Side-chain changes in an antibody against Acinetobacter acyl carrier protein

This antibody Fv covers a surface of Acinetobacter acyl carrier protein made of loops and the adjoining parts of helices, where hydrophobic and charged side chains lie close together. Every structure and binding outcome here is computed, and none has been measured.

Target: MNSEKTIEDRLKTVIKEKFGLVEMRPSTSLVEDLHFDGQDTLDLSMAIEAEFGFEVQDEEMEKIDTFQSLVDYVTNKG

Starting antibody: VH: QVQLVQSGAEVKKPGASVKVSCKASGYTFTRLYINWVRQAPGQGLEWMGWIDPKSGDTDYAQKVQGRVTMTADTSTSTAYMDLRSLRSDDTAVYYCARSTKPSKNSFMDVWGQGTTVTVSS VL: DIVMTQTPLSLSVTPGQPASISCKSSQSLLDSDGINYLYWYLQKPGQPPQLLIYEGSNRVSGVPDRFSGSGSGTDFTLKISRVEAEDVGIYYCMQGIQTPYTFGQGTKVEIK

In silico complex, binder last:
Amino acid sequence: MNSEKTIEDRLKTVIKEKFGLVEMRPSTSLVEDLHFDGQDTLDLSMAIEAEFGFEVQDEEMEKIDTFQSLVDYVTNKG
Amino acid sequence: QVQLVQSGAEVKKPGASVKVSCKASGYTFTRLYINWVRQAPGQGLEWMGWIDPKSGDTDYAQKVQGRVTMTADTSTSTAYMDLRSLRSDDTAVYYCARSTKPSKNSFMDVWGQGTTVTVSS
Amino acid sequence: DIVMTQTPLSLSVTPGQPASISCKSSQSLLDSDGINYLYWYLQKPGQPPQLLIYEGSNRVSGVPDRFSGSGSGTDFTLKISRVEAEDVGIYYCMQGIQTPYTFGQGTKVEIK
């Protein structure tokens, strides 16, 4: 049974549970605004893979800089 | 569970100082800024400033510049606001609130419970 | 400093009826990125403020859909389609486009 949750809402939930970040605006930068490091990026990749069921490539993850670009990435992957 | 838990109420005389603490839990303390906002009795909200716990950088509202110092202790995940030379019009509830790193956006999503500071002779 | 002006300053509303709060800023809050840096907070009695609406019109997760924000530039509106007893408190708009971040004077909403 499909939930009516958007990809954005599912991503917010993933990030909230993993990093304690409850609200982010589309332009929130993971590195510049949230100080994500390499380990945070790996942890995020793994959490996305677990939630959405697809493999996240390192090269693809390197191109993701904002919350919106993360939403767009997951949307296009599906 | 993300929380900001503040120190208890304070009663001070004019000319004294107060230091309010704000302990963060449930997220990486150095990832987000801590803002301080106060509210005088029966009045609106007044932003006082922010601190970046990672760098120690601060920006203070001009009205309190020179009397306020905001600090952060990353080892205890605790932010502090020290307000000096207290006057009766500093009587207020003082809130801490976290936000994303502030270019143009102080999107304060989680607030502490507030600390009442009363300044009276 | 950017001055934020709310009207009305007080509303007394029959339960189930709509409420509308206006917020006007002395400078545009619409940035070149297309984002309005305008925020709505509710402060319920005895509680810290809580964020309801960010960037003009976006509801925070868990905020009921009877709350809606609209407007752009210098003129913004918060609407409550059907006021309930739990909506009592003081509503503040805030600009986040530049420091010092500034709040409107507040609008007290109460049930009559």

Numbering runs sequentially along each chain and follows no antibody scheme. Antibody residues are marked heavy or light. Each mutant is built on the current lead and compared with it, beginning with the starting antibody.

Heavy R31F replaces a CDR-H1 arginine that rests against target L21, L34 and F36, hydrogen-bonds to the L34 backbone and forms a salt bridge with D40. Predicted affinity decreases relative to the current lead. No reliable pose emerges, plausibly because phenylalanine can supply neither polar interaction.

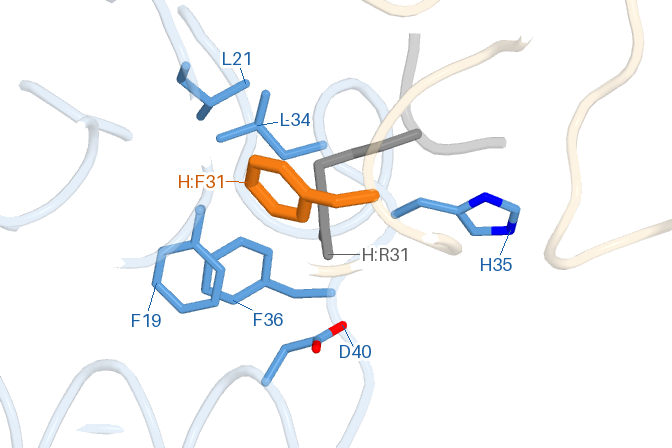
Heavy R31F near target L21, L34, F36 and D40, with the old side chain gray, the new one orange and target residues blue. Each close-up shows one of several predicted models, with close polar atoms joined by dashes; a bond that most other predictions lack is treated as absent in the text.

Heavy F107Y adds a hydroxyl to a CDR-H3 ring lying against target E23. In the model, this appears to impair binding. The mutant cannot be placed with confidence, so crowding by the hydroxyl is only a guess.

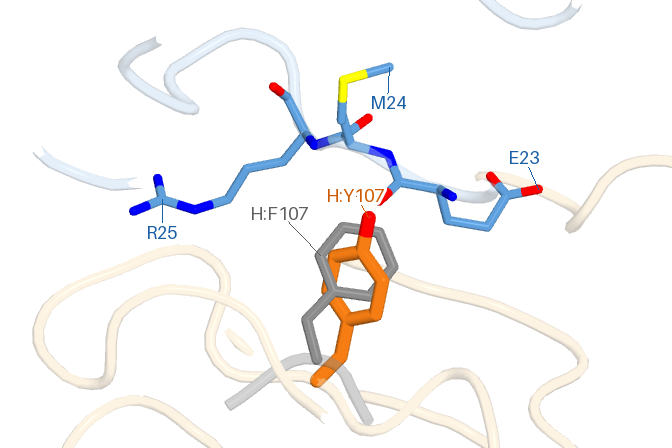
Heavy F107Y, overlaid on the earlier pose, beside target E23, M24 and R25.

Heavy R98G and F107L alter that same ring and a CDR-H3 arginine that hydrogen-bonds to the target G20 backbone. Together they shift predicted binding very unfavorably, leaving no dependable pose. Losing the backbone bond may matter, but the two effects cannot be separated.

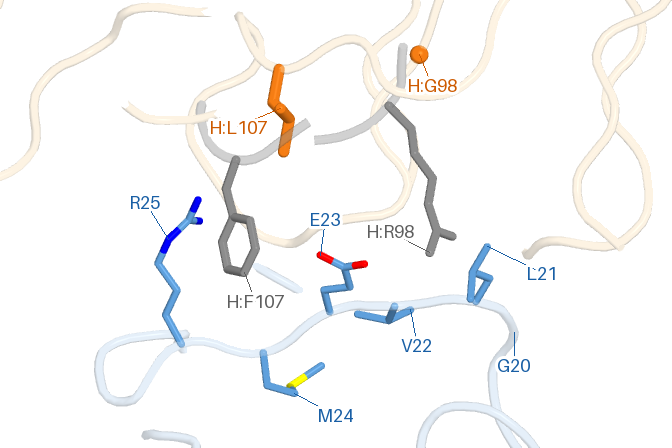
Heavy R98G and F107L along target G20 to R25.

Heavy R31G removes the side chain that reaches target L34 and D40, while light I35V shortens a CDR-L1 residue grazing target R25 and S27. Modeling suggests a large loss of affinity. The pose is uncertain, and given the earlier result at heavy 31, the missing arginine is the likelier cause.

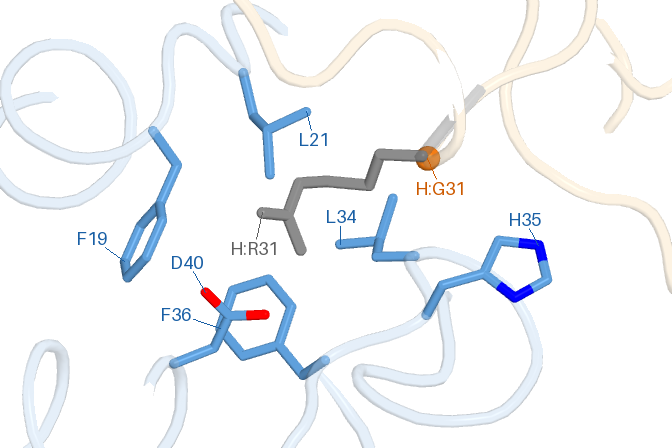
Heavy R31G, overlaid on the earlier pose, near target L21, L34, F36 and D40.

Heavy Y27L and K101Y replace a CDR-H1 tyrosine brushing target F19 and G20 and a CDR-H3 lysine resting on target H35. The pair is predicted to be strongly affinity-lowering. There is no trustworthy complex to show which change is responsible.

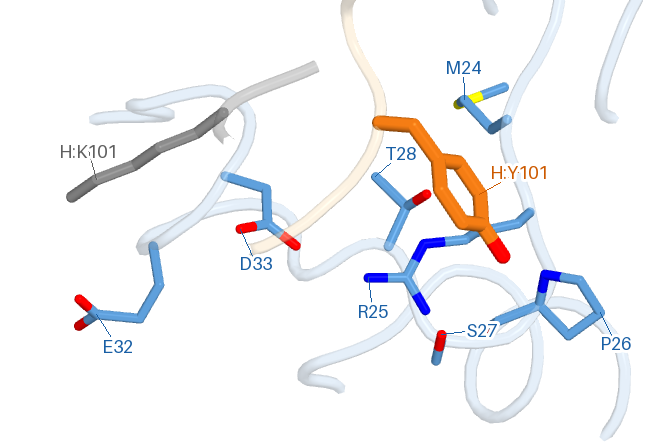
Heavy K101Y, overlaid on the earlier pose, near target R25, E32 and D33.

Heavy T30Q lengthens a CDR-H1 residue just reaching target H35, and light E55D shortens a CDR-L2 acid that lies against target R25 and pairs with its charge. The changes make the antibody a better predicted binder, and this mutant becomes the current lead. Heavy Q30 still only grazes target H35. Light D55 keeps the salt bridge, and light Y39 gains a hydrogen bond to target R25. The shorter acid may let that arginine settle between two partners, although neither change is tested alone.

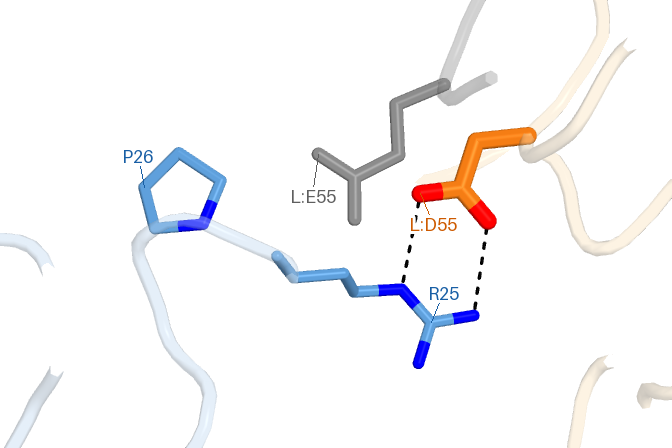
Light E55D beside target R25 and P26.

Light D55E restores the longer acid opposite target R25, alongside heavy S55D in CDR-H2 and light Y101H in CDR-L3, where neither old residue has a lasting target contact. Computed affinity falls far below that of the current lead, with no reliable pose. The reversal may contribute, as may indirect effects of the other two changes on loop shape.

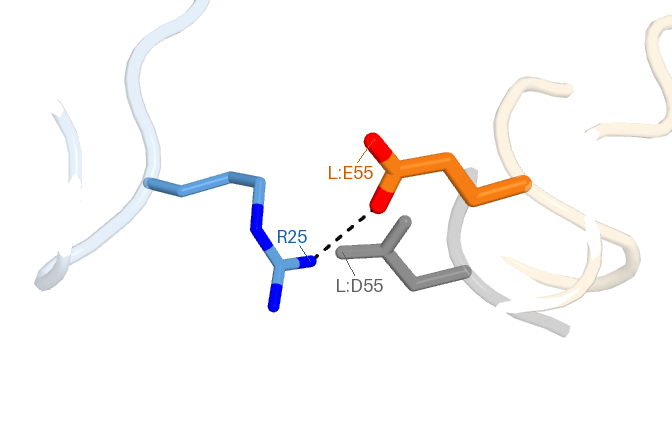
Light D55E beside target R25.

Heavy D109Y replaces a CDR-H3 acid resting on target V22, and light I35V trims a residue now lying against target R25. As modeled, binding appears about the same, so neither change is kept. The tyrosine still meets V22, while the valine only skims R25. Heavy R98 gains a salt bridge to target E23 and heavy N105 gains contact with target R25, but light S61 loses its hydrogen bonds to E23. These gains and losses may cancel.

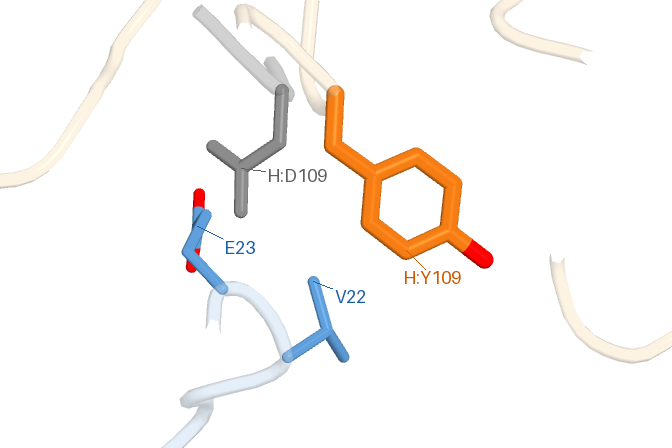
Heavy D109Y beside target V22 and E23.

Heavy R31K, D52N and T100E change the arginine at target L34, F36 and D40, a CDR-H2 acid with no stable contact, and a CDR-H3 threonine grazing target E23 and L34. Placed in the current lead, they shift predicted binding unfavorably. The lysine keeps the D40 bridge and bonds to the target H35 backbone, but gives up L34 and F36. Heavy N52 stays out of contact, and heavy E100 skims target V22, E23 and L34. Lost packing or repulsion from E23 could each contribute.

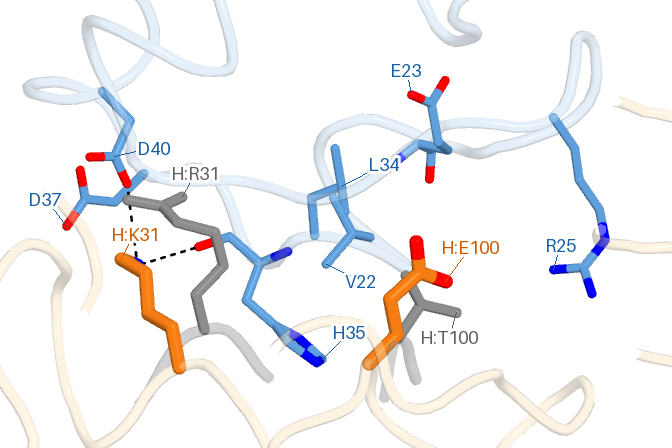
Heavy R31K and T100E near target E23, L34, H35 and D40.

Heavy R98M changes only the arginine bonded to the target G20 backbone. Modeling suggests that the antibody loses a great deal of affinity, and no convincing pose remains. Methionine is long but has no charge or side-chain hydrogen-bond donor, which suggests that the arginine's polar tip is what counts.

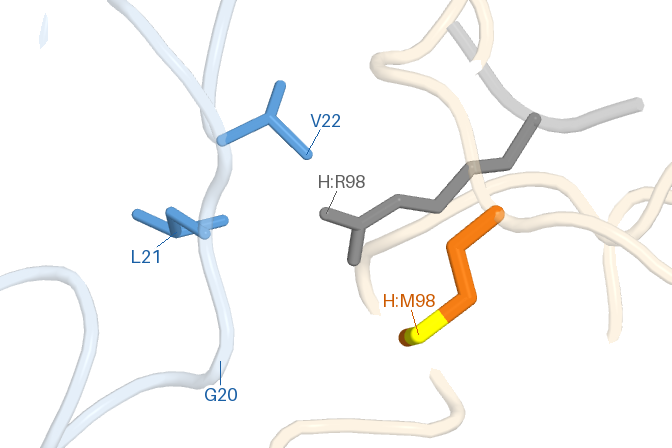
Heavy R98M beside target G20, L21 and V22.

Heavy K54S, F107G and D109W replace a CDR-H2 lysine on target H35, the ring on target E23 and R25, and the acid on target V22. This mutant is predicted to be strongly affinity-enhancing and becomes the current lead. The serine and glycine make no lasting contact, while the tryptophan spans V22 and E23. Target E23 trades its hydrogen bonds with light S61 for a salt bridge with heavy R98 and contact with heavy T100, and heavy R31 adds a bond to the target H35 backbone. Removing one ring may make room for the other, but the credit belongs to the three changes together.

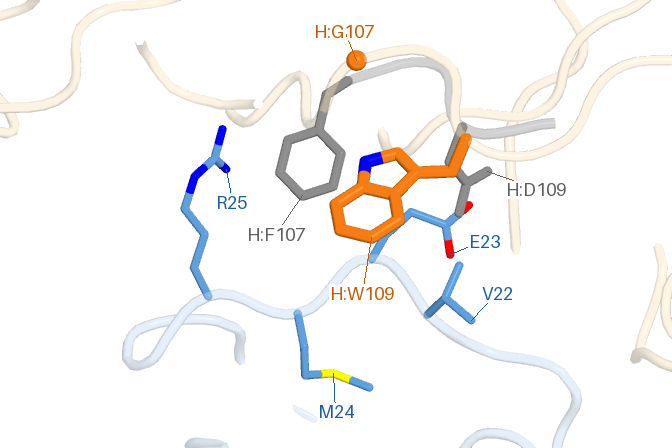
Heavy D109W and F107G along target V22 to R25.

Heavy R31K now comes alone, replacing an arginine that contacts target L21, L34, H35, F36 and D40. It makes the antibody a weaker predicted binder. Lysine holds on to H35 and the D40 bridge but loses L21, L34 and F36. Positive charge alone seems insufficient, probably because arginine's broad, flat tip can pack while donating several hydrogen bonds.

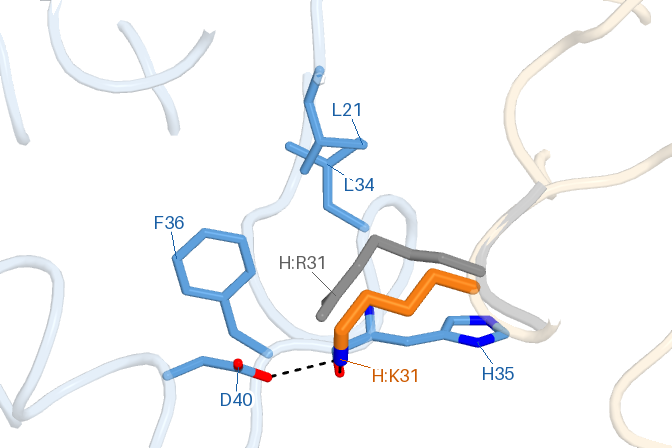
Heavy R31K among target L21, L34, H35, F36 and D40.

Heavy R31F puts a ring in place of that same arginine and its network around target L34 and D40. Predicted affinity drops sharply relative to the current lead. The phenylalanine touches target L21 and H35 and has a backbone hydrogen bond to H35, but L34, F36 and the salt bridge are lost. Hydrophobic bulk apparently cannot make up for them.

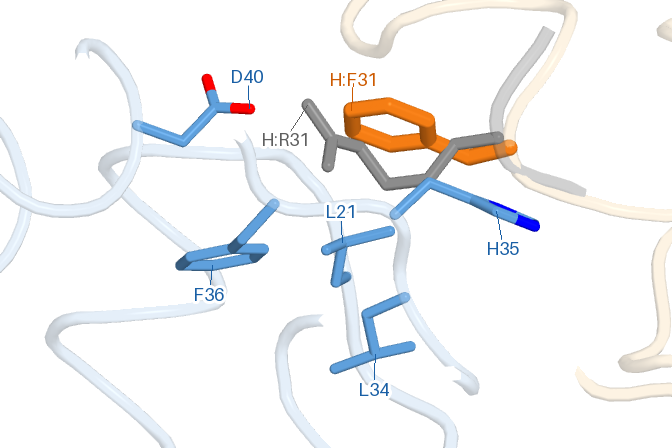
Heavy R31F among target L21, L34, H35, F36 and D40.

Heavy W109F shrinks the aromatic side chain covering target V22 and E23. In the model this appears to enhance binding, and the mutant becomes the current lead. Phenylalanine touches the same residues, so the contacts do not explain the gain. The smaller ring may simply fit more comfortably.

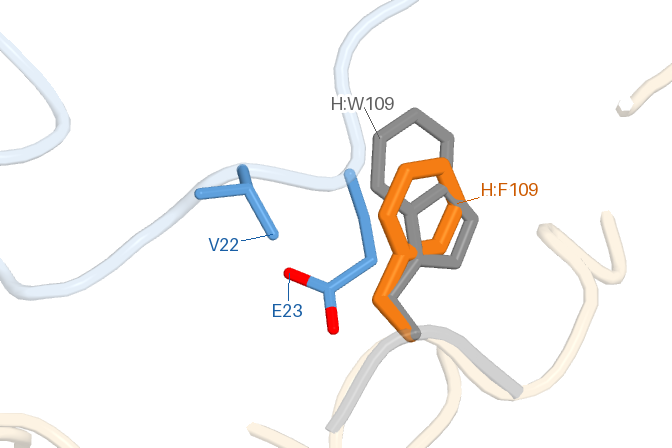
Heavy W109F beside target V22 and E23.

Heavy D52N, K104P and F109D change the noncontacting CDR-H2 acid, a CDR-H3 lysine with a salt bridge to target D33 and a backbone hydrogen bond to target R25, and the ring on target V22 and E23. They shift computed binding very unfavorably, and the pose becomes unreliable. Proline removes a charge and restricts the loop, while aspartate puts an acid back near E23, so either could be costly.

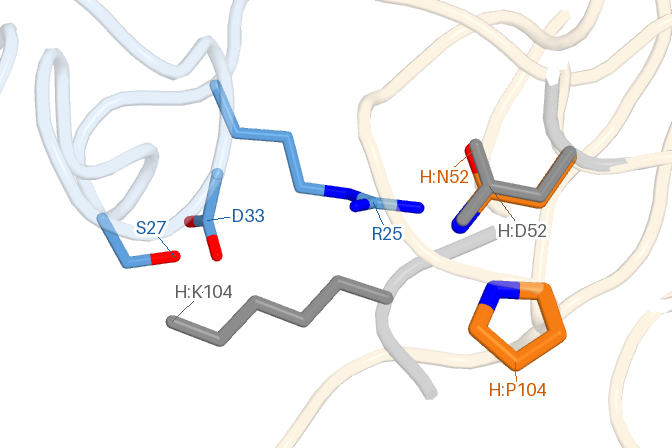
Heavy K104P and D52N, overlaid on the earlier pose, with target R25, S27 and D33.

Heavy G26Y, R98N and K101N replace a CDR-H1 glycine brushing target F19 and G20, the arginine holding target G20 and E23, and a lysine now paired with target D33. Modeling suggests a large loss of affinity, with no dependable pose. Removing two positive partners of target acids is a plausible cause and fits the other results at heavy 98, though no change is isolated.

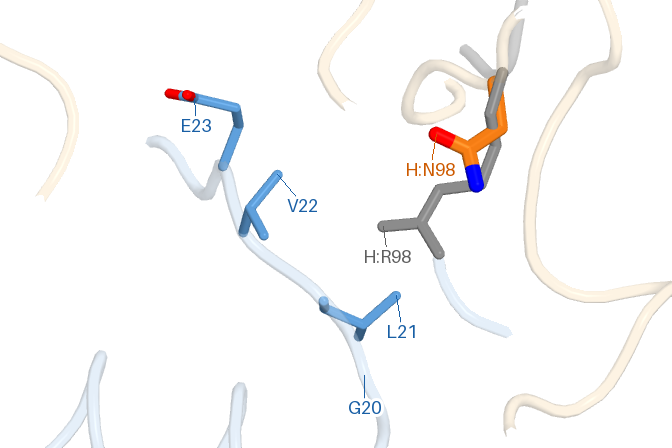
Heavy R98N along target G20 to E23.

The best design overall is the lead produced by heavy W109F. Relative to the start it carries heavy T30Q, K54S, F107G and D109F plus light E55D, and it is predicted to bind far better, with a confidently modeled interface.

Final antibody: VH: QVQLVQSGAEVKKPGASVKVSCKASGYTFQRLYINWVRQAPGQGLEWMGWIDPSSGDTDYAQKVQGRVTMTADTSTSTAYMDLRSLRSDDTAVYYCARSTKPSKNSGMFVWGQGTTVTVSS VL: DIVMTQTPLSLSVTPGQPASISCKSSQSLLDSDGINYLYWYLQKPGQPPQLLIYDGSNRVSGVPDRFSGSGSGTDFTLKISRVEAEDVGIYYCMQGIQTPYTFGQGTKVEIK

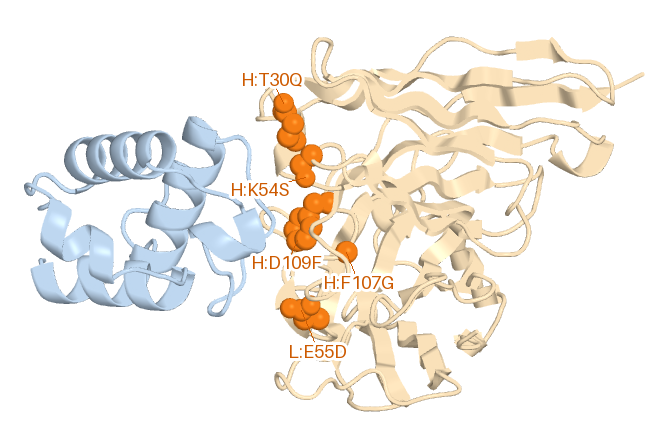
The final complex, with the target pale blue, the antibody pale orange and side chains that differ from the start as orange spheres.

The predictions favor arginine at heavy 31, where it joins packing against target L21, L34 and F36 to a backbone hydrogen bond and the D40 salt bridge. They also favor arginine at heavy 98, facing target G20 and E23. Every mutant that replaces either one fares worse, even with lysine at heavy 31.

Over target V22 and E23, they favor an aromatic residue at heavy 109, with phenylalanine ahead of tryptophan, accompanied by glycine at heavy 107. Opposite target R25 they lean toward aspartate at light 55, and opposite target D33 toward keeping the lysines at heavy 101 and 104. Support for the glycine, aspartate and lysines comes only from combined changes. The things to avoid are tyrosine at heavy 107, stripping positive charges from CDR-H3, and giving up an arginine's polar contacts for hydrophobic bulk.